A phenylalanine on a helix of 6,7-dimethyl-8-ribityllumazine synthase, an enzyme of riboflavin biosynthesis, marks the site considered here. A 90-residue minibinder lays its first two helices against this ring, a nearby helix bearing glutamates, and the loop that follows. All structures and binding outcomes are computed predictions, not measurements.

Target sequence: MKTIEGGFKADKLKFAIIVSRFNDFITGRLLDGAVDSLKRHGADEKDITVVKTPGAYEIPVVCEKLASGPYDAILCLGAVIKGDTPHFDFVAQETAKGIAAVSMKHKVPVAFGVITADNLEQAIERAGVKHGNKGAEAAVSAIEMANLFKALK

Starting binder: SKQDDFRASVRIAKENFAEYARLREAGADPAVLEALRRATAEFFLALSKISLRRSRDEESKNLVRRLVEYIKENGISARVVEEARALLRQ

Backbone model:
Amino acid sequence: MKTIEGGFKADKLKFAIIVSRFNDFITGRLLDGAVDSLKRHGADEKDITVVKTPGAYEIPVVCEKLASGPYDAILCLGAVIKGDTPHFDFVAQETAKGIAAVSMKHKVPVAFGVITADNLEQAIERAGVKHGNKGAEAAVSAIEMANLFKALK
Amino acid sequence: SKQDDFRASVRIAKENFAEYARLREAGADPAVLEALRRATAEFFLALSKISLRRSRDEESKNLVRRLVEYIKENGISARVVEEARALLRQ
Repeated sequence: MKTIEGGFKADKLKFAIIVSRFNDFITGRLLDGAVDSLKRHGADEKDITVVKTPGAYEIPVVCEKLASGPYDAILCLGAVIKGDTPHFDFVAQETAKGIAAVSMKHKVPVAFGVITADNLEQAIERAGVKHGNKGAEAAVSAIEMANLFKALK
Repeated sequence: SKQDDFRASVRIAKENFAEYARLREAGADPAVLEALRRATAEFFLALSKISLRRSRDEESKNLVRRLVEYIKENGISARVVEEARALLRQ
């Protein structure tokens, strides 16, 4: 039996982080958590590119534009909070579907760190400093997947 | 800890509100300034609700009391001061 798995060393890996500006009190924490996690796993700050979008809806098209770049993985960070938009379910679904489609089309790991929440309180809880930071979780997944893809060649 | 997450969240929000002073001195659009003030106020109220829902011990209450004084001293929102004080009394 042969087992292939990704490692968690981020040295020599290049990352793009797409982060939405809307709900920046939440998305800023997601970005901080993601960057901290990448650096704790060995990523060089010079190998991390941050791209800001107006909102979560714009993440997939920016992800598509970056997918042909030199990145070993892309992180998508955002927050969609019920009541911030009358189209909450639509934005959340289209963002998730668009991100997955980019990853499949371009065969590049794309980590999903977009919070969908019923209210601001729930969103805050999912962007914790030490626990439950979806940006930090996305970073760990991005590292593992980048290394897995390298091992699969 | 939950208290460490609260303190970190307050610190980040205070840093964002400090940007308000810089934007005002730079002549930013009054609508942008008001939006930042309101977003900061709502974020602080949400933090207070989360903290007190998780624990009503004296440490948690003191963290919220200190936040309320910051909101009042900086003129962020009189409504949020009143609402947060009401949460403390529950």

Each variant is made from the best design so far and compared with it. Substitutions carry forward only where stated.

## Variant 1: Leu47Met/Ile50Tyr

In the binder's second helix, Leu47 rests on target Ile124, and Ile50 on target Glu121, Ile124 and Glu125. With Leu47Met/Ile50Tyr, the predicted grip loosens. No reliable pose emerges. Tyrosine may be too bulky here, but neither substitution can be blamed alone.

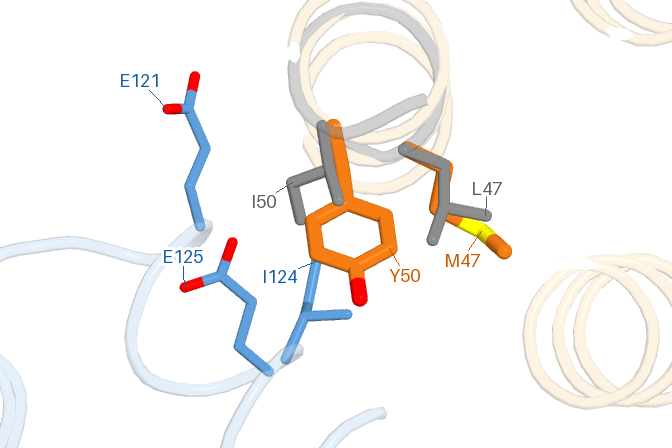
Leu47Met/Ile50Tyr laid onto the earlier pose, with old side chains gray, new ones orange, and target Glu121, Ile124 and Glu125 blue. Here and below, any dashes link polar atoms that lie close in one sampled model; a bond that most other predictions lack is treated as absent in the text.

## Variant 2: Phe43Leu

Phe43Leu removes a second-helix ring that touches target Phe25 and Ile124. The effect on predicted binding is about neutral. Leucine reaches the same partners, suggesting that hydrophobic bulk matters more here than aromaticity.

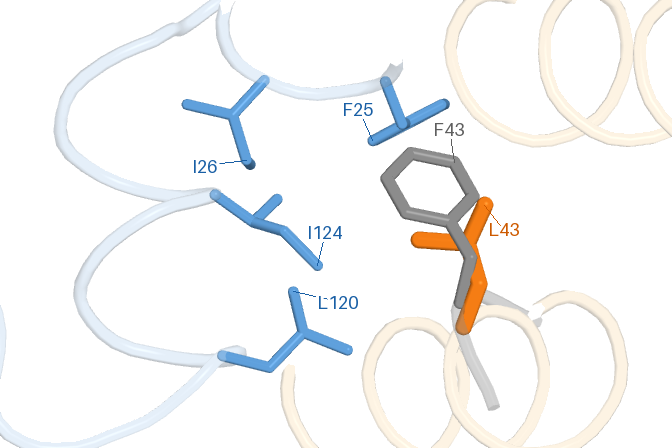
Phe43Leu with target Phe25, Ile26, Leu120 and Ile124.

## Variant 3: Asp5Thr

Asp5Thr replaces a first-helix residue that lies against target Val129 and hydrogen-bonds to its backbone. The computed consequence for complex formation is a loss. The binder's placement becomes uncertain, perhaps because threonine cannot engage the loop backbone as a carboxylate does.

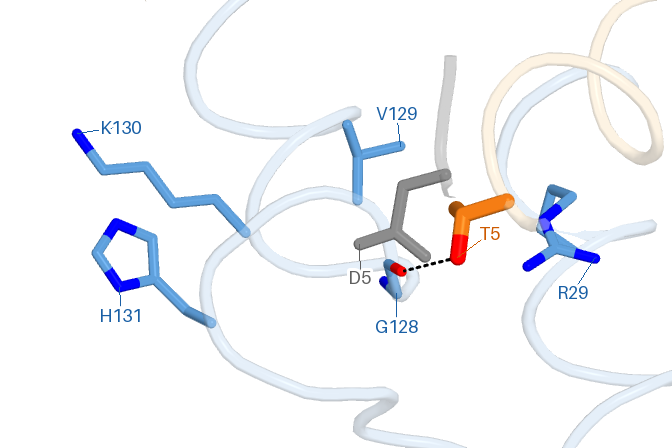
Asp5Thr with target Arg29 and the loop from Gly128 to His131.

## Variant 4: Arg53Asn

Arg53, in the binder's second helix, forms a salt bridge with target Glu121. Arg53Asn is expected to make no real difference to affinity. Asparagine finds no lasting partner, so the bridge seems dispensable in this design.

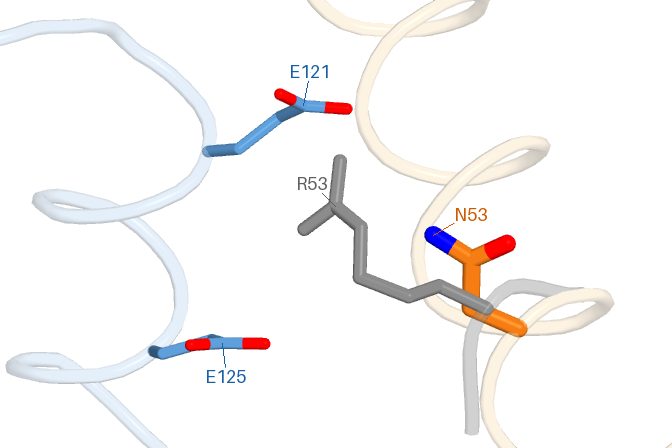
Arg53Asn with target Glu121 and Glu125.

## Variant 5: Arg53Met

Arg53Met gives up the same bridge to target Glu121 for a nonpolar side chain. Predicted affinity moves downward, and no dependable pose is found. Since asparagine also lacks the charge, the likelier cause is a hydrophobic group beside the target's carboxylates.

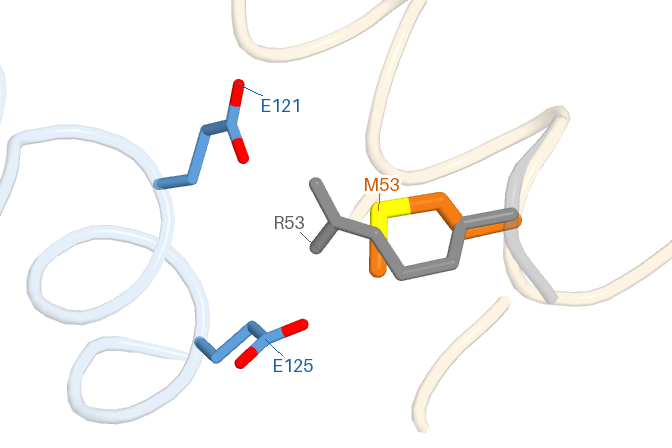
Arg53Met laid onto the earlier pose, beside target Glu121 and Glu125.

## Variant 6: Leu47Ala

Leu47Ala shortens a binder side chain that leans on target Ile124. The modelled grip is thereby loosened. The pose is unresolved, but a methyl group is plausibly too short to maintain the hydrophobic contact.

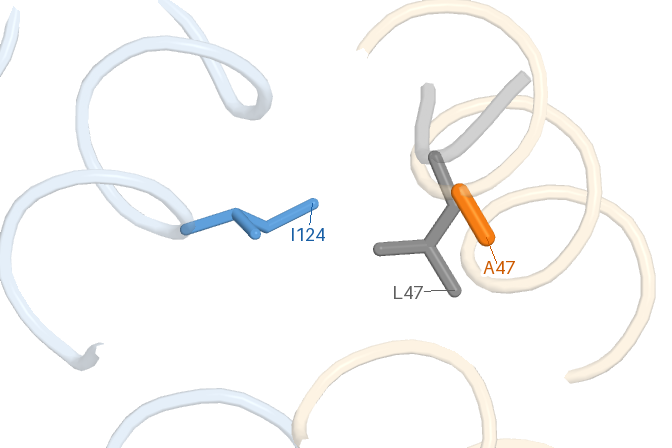
Leu47Ala laid onto the earlier pose, beside target Ile124.

## Variant 7: Arg54Tyr

Arg54, in the binder's second helix, pairs its charge with target Glu125. The effect of Arg54Tyr on predicted binding is positive, and it carries forward. The ring settles against target Lys130, while binder Ala8 meets target Arg29 and binder Lys49 loses its bridge to target Glu121. Aromatic contact with the loop may be worth more than the lost ion pairs.

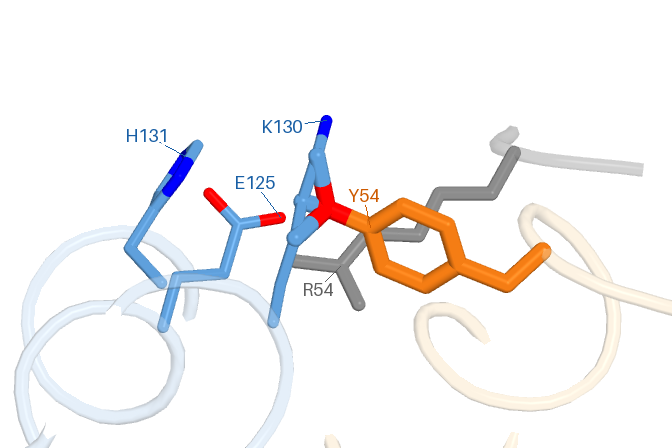
Arg54Tyr with target Glu125, Lys130 and His131.

## Variant 8: Lys2Ile

Lys2, at the start of the binder's first helix, touches target Lys130 and hydrogen-bonds to its backbone. Lys2Ile brings a large predicted gain in complex formation and is retained. Isoleucine only grazes target Val129. Binder Tyr54 gains a hydrogen bond to target Glu125, and binder Asp5 loses a bridge to target Arg29. Removing a positive charge beside Lys130 may help, but the contacts do not explain so large a gain.

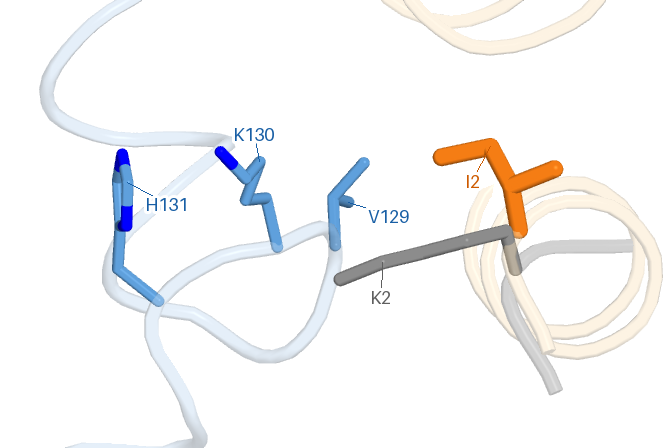
Lys2Ile with target Val129, Lys130 and His131.

## Variant 9: Ala39Met

Ala39Met enlarges a second-helix residue that just brushes target Phe25. The prediction reads as a loss in affinity. Methionine does lie against the ring, so the added contact may not repay the cost of fitting a long, flexible chain there.

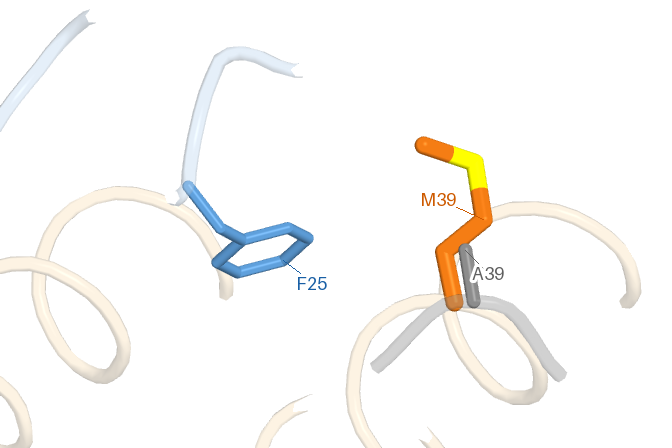
Ala39Met with target Phe25.

## Variant 10: Lys49Arg

Lys49, in the binder's second helix, makes marginal contact with target Glu121. Under Lys49Arg, predicted affinity hardly moves. Arginine forms a salt bridge with that glutamate, but surface ion pairs compete with water and often yield little.

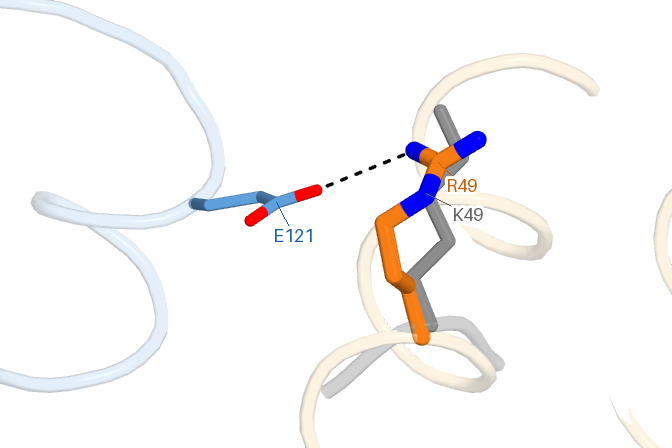
Lys49Arg with target Glu121.

## Variant 11: Ala46Lys

Ala46Lys puts a long, charged chain where the binder's second helix sits against target Leu120. The predicted grip is greatly loosened. The binder adopts a different pose, in which the lysine touches target Phe22, hydrogen-bonds to Asn23 and pairs with Asp84. The original arrangement probably cannot accommodate it.

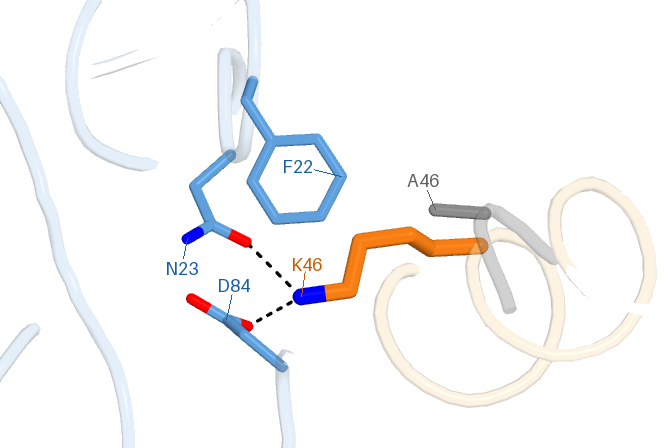
Ala46Lys with target Phe22, Asn23 and Asp84, the old binder laid onto the new pose.

## Variant 12: Ala8Leu

Ala8, in the binder's first helix, scarcely reaches target Arg29. The effect of Ala8Leu on computed binding is negative. Leucine presses against Arg29 and binder Leu47 reaches target Val129, but binder Arg11 loses a salt bridge with target Asp32. The extra bulk may shift how the helix sits.

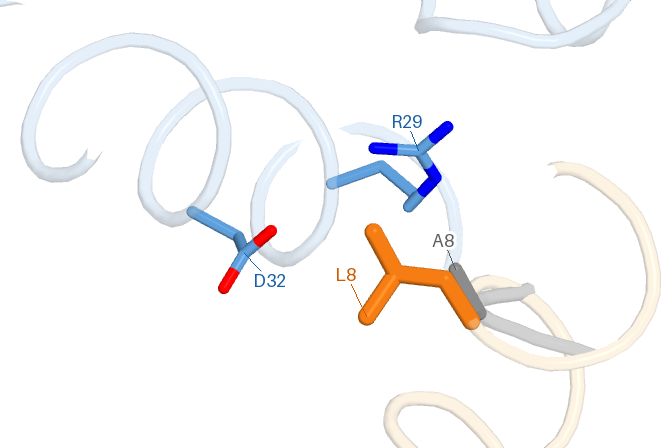
Ala8Leu with target Arg29 and Asp32.

## Variant 13: Lys49Glu

Lys49Glu reverses the charge of the binder residue that skims target Glu121. The predicted consequence for complex formation is a large loss, with no trustworthy pose. Repulsion between carboxylates is the likely cause, consistent with the tolerance for both lysine and arginine.

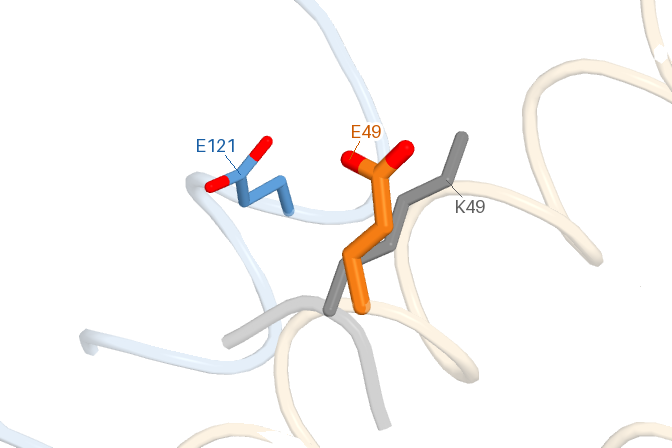
Lys49Glu with target Glu121.

## Variant 14: Ile50Val

Ile50Val trims one carbon from the binder side chain lying on target Glu121, Ile124 and Glu125. A gain in affinity is expected, and valine carries forward. It keeps those partners and adds target Val129. Binder Asp5 also bridges to target Arg29, while binder Leu47 and Lys49 close on target Ile124 and Glu121, respectively. The smaller residue may let the helices seat more snugly.

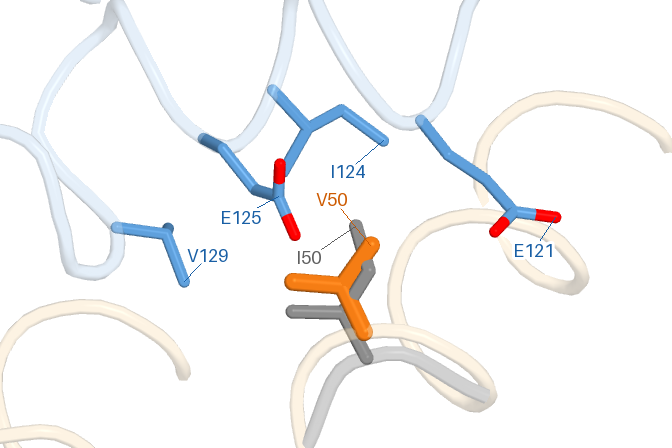
Ile50Val with target Glu121, Ile124, Glu125 and Val129.

## Variant 15: Ala46Val

Ala46Val puts a branched side chain at the binder's contact with target Leu120. Modelled affinity moves downward. Valine touches target Glu121 and Ile124 as well, but binder Lys49 no longer rests on Glu121. Like lysine at position 46, it seems to need more room than is available.

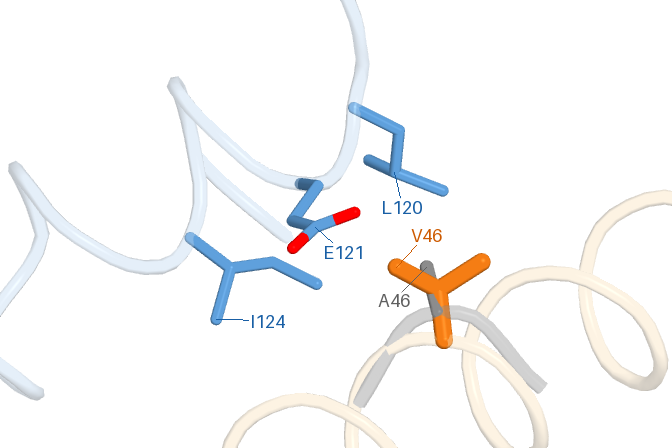
Ala46Val with target Leu120, Glu121 and Ile124.

## Variant 16: Leu47Ala/Arg53Ser

Binder Leu47 contacts target Ile124, and binder Arg53 now bridges target Glu121 and Glu125. With Leu47Ala/Arg53Ser, the predicted grip loosens sharply. Alanine hardly reaches Ile124, and serine has no persistent contact. Leu47Ala is unfavorable alone in the starting design and probably contributes, but serine's share cannot be separated.

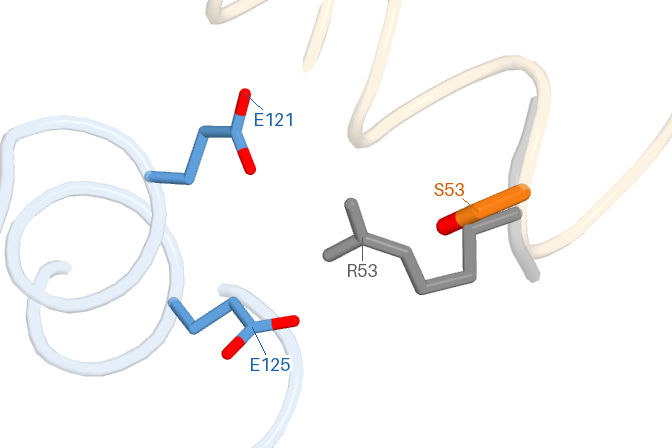
Arg53Ser with target Glu121 and Glu125.

## Variant 17: Ile12Tyr/Asn16Met

In the binder's first helix, Ile12 lies on target Gly28, Arg29 and Asp32, and Asn16 on target Phe25. The effect of Ile12Tyr/Asn16Met on predicted binding is positive, and both are kept. Tyrosine hydrogen-bonds to the backbone of target Asp24 and covers Phe25, Gly28 and Arg29, while methionine touches Asp24 and Phe25.

Binder Asp5 and Tyr54 gain hydrogen bonds to the target loop, while salt bridges to target Arg29 and Asp32 are lost. Fuller burial of Phe25 may explain the gain, though neither substitution can be credited alone.

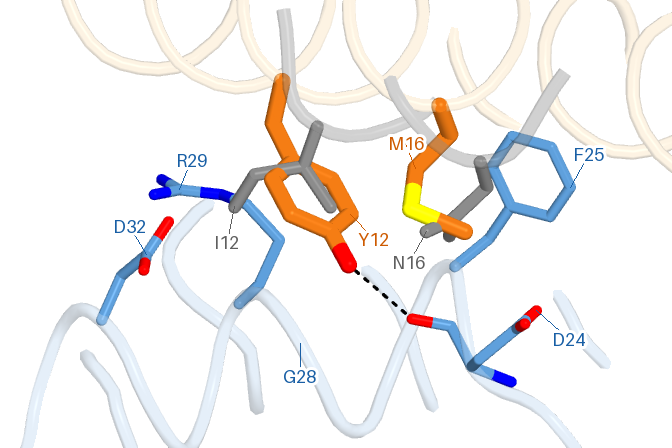
Ile12Tyr/Asn16Met with target Asp24, Phe25, Gly28, Arg29 and Asp32.

## Variant 18: Ala13Gly

Ala13Gly removes a first-helix methyl group that meets target Phe25. The computed consequence for complex formation is a loss. Glycine makes no stable contact, binder Met16 leaves target Asp24, and binder Tyr12 shifts its hydrogen bond to the backbone of target Gly28. Both lost packing and a more flexible helix could contribute.

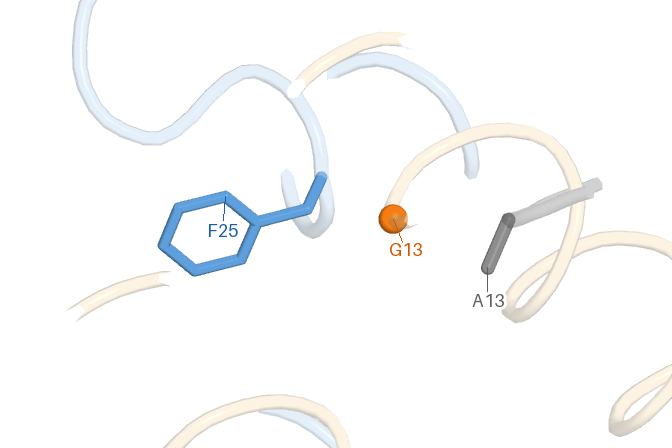
Ala13Gly with target Phe25.

## The resulting design

The best design overall is variant 17, which carries Lys2Ile/Ile12Tyr/Asn16Met/Ile50Val/Arg54Tyr and is predicted to bind far better than the start.

Its sequence: SIQDDFRASVRYAKEMFAEYARLREAGADPAVLEALRRATAEFFLALSKVSLRYSRDEESKNLVRRLVEYIKENGISARVVEEARALLRQ

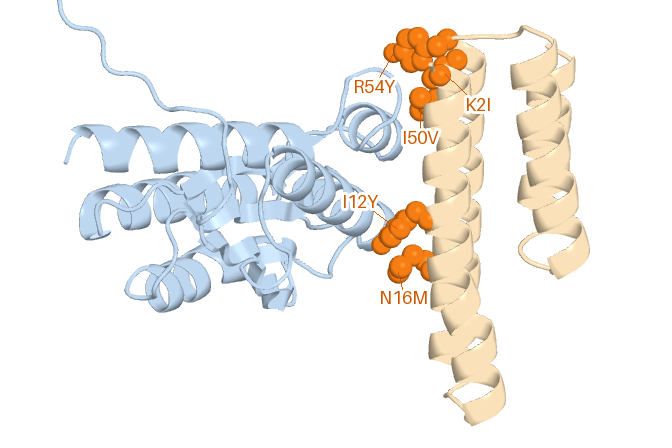
The final complex, with the target pale blue, the binder pale orange and the side chains that differ from the start as orange spheres.

## What the target wants

The predictions favor a hydrophobic enclosure around target Phe25. Binder Tyr12 and Met16, tested only together, join Leu36, Thr40 and either phenylalanine or leucine at 43, with alanines at 13 and 39. Against target Leu120 and Ile124, they favor a close fit from binder Ala46, Leu47 and Val50.

Beside the target's glutamates, the predictions prefer lysine or arginine at binder position 49 and a polar residue, arginine or asparagine, at 53. Along the target loop, they prefer binder Asp5 for backbone hydrogen bonding, tyrosine at 54, and isoleucine over lysine at 2.

They disfavor added bulk at binder positions 8, 39 and 46, truncation at 13 or 47, threonine at 5, methionine at 53 and a negative charge at 49. At this site, extra contact alone does not ensure better predicted binding: the side chain must also suit the space and the neighboring charge.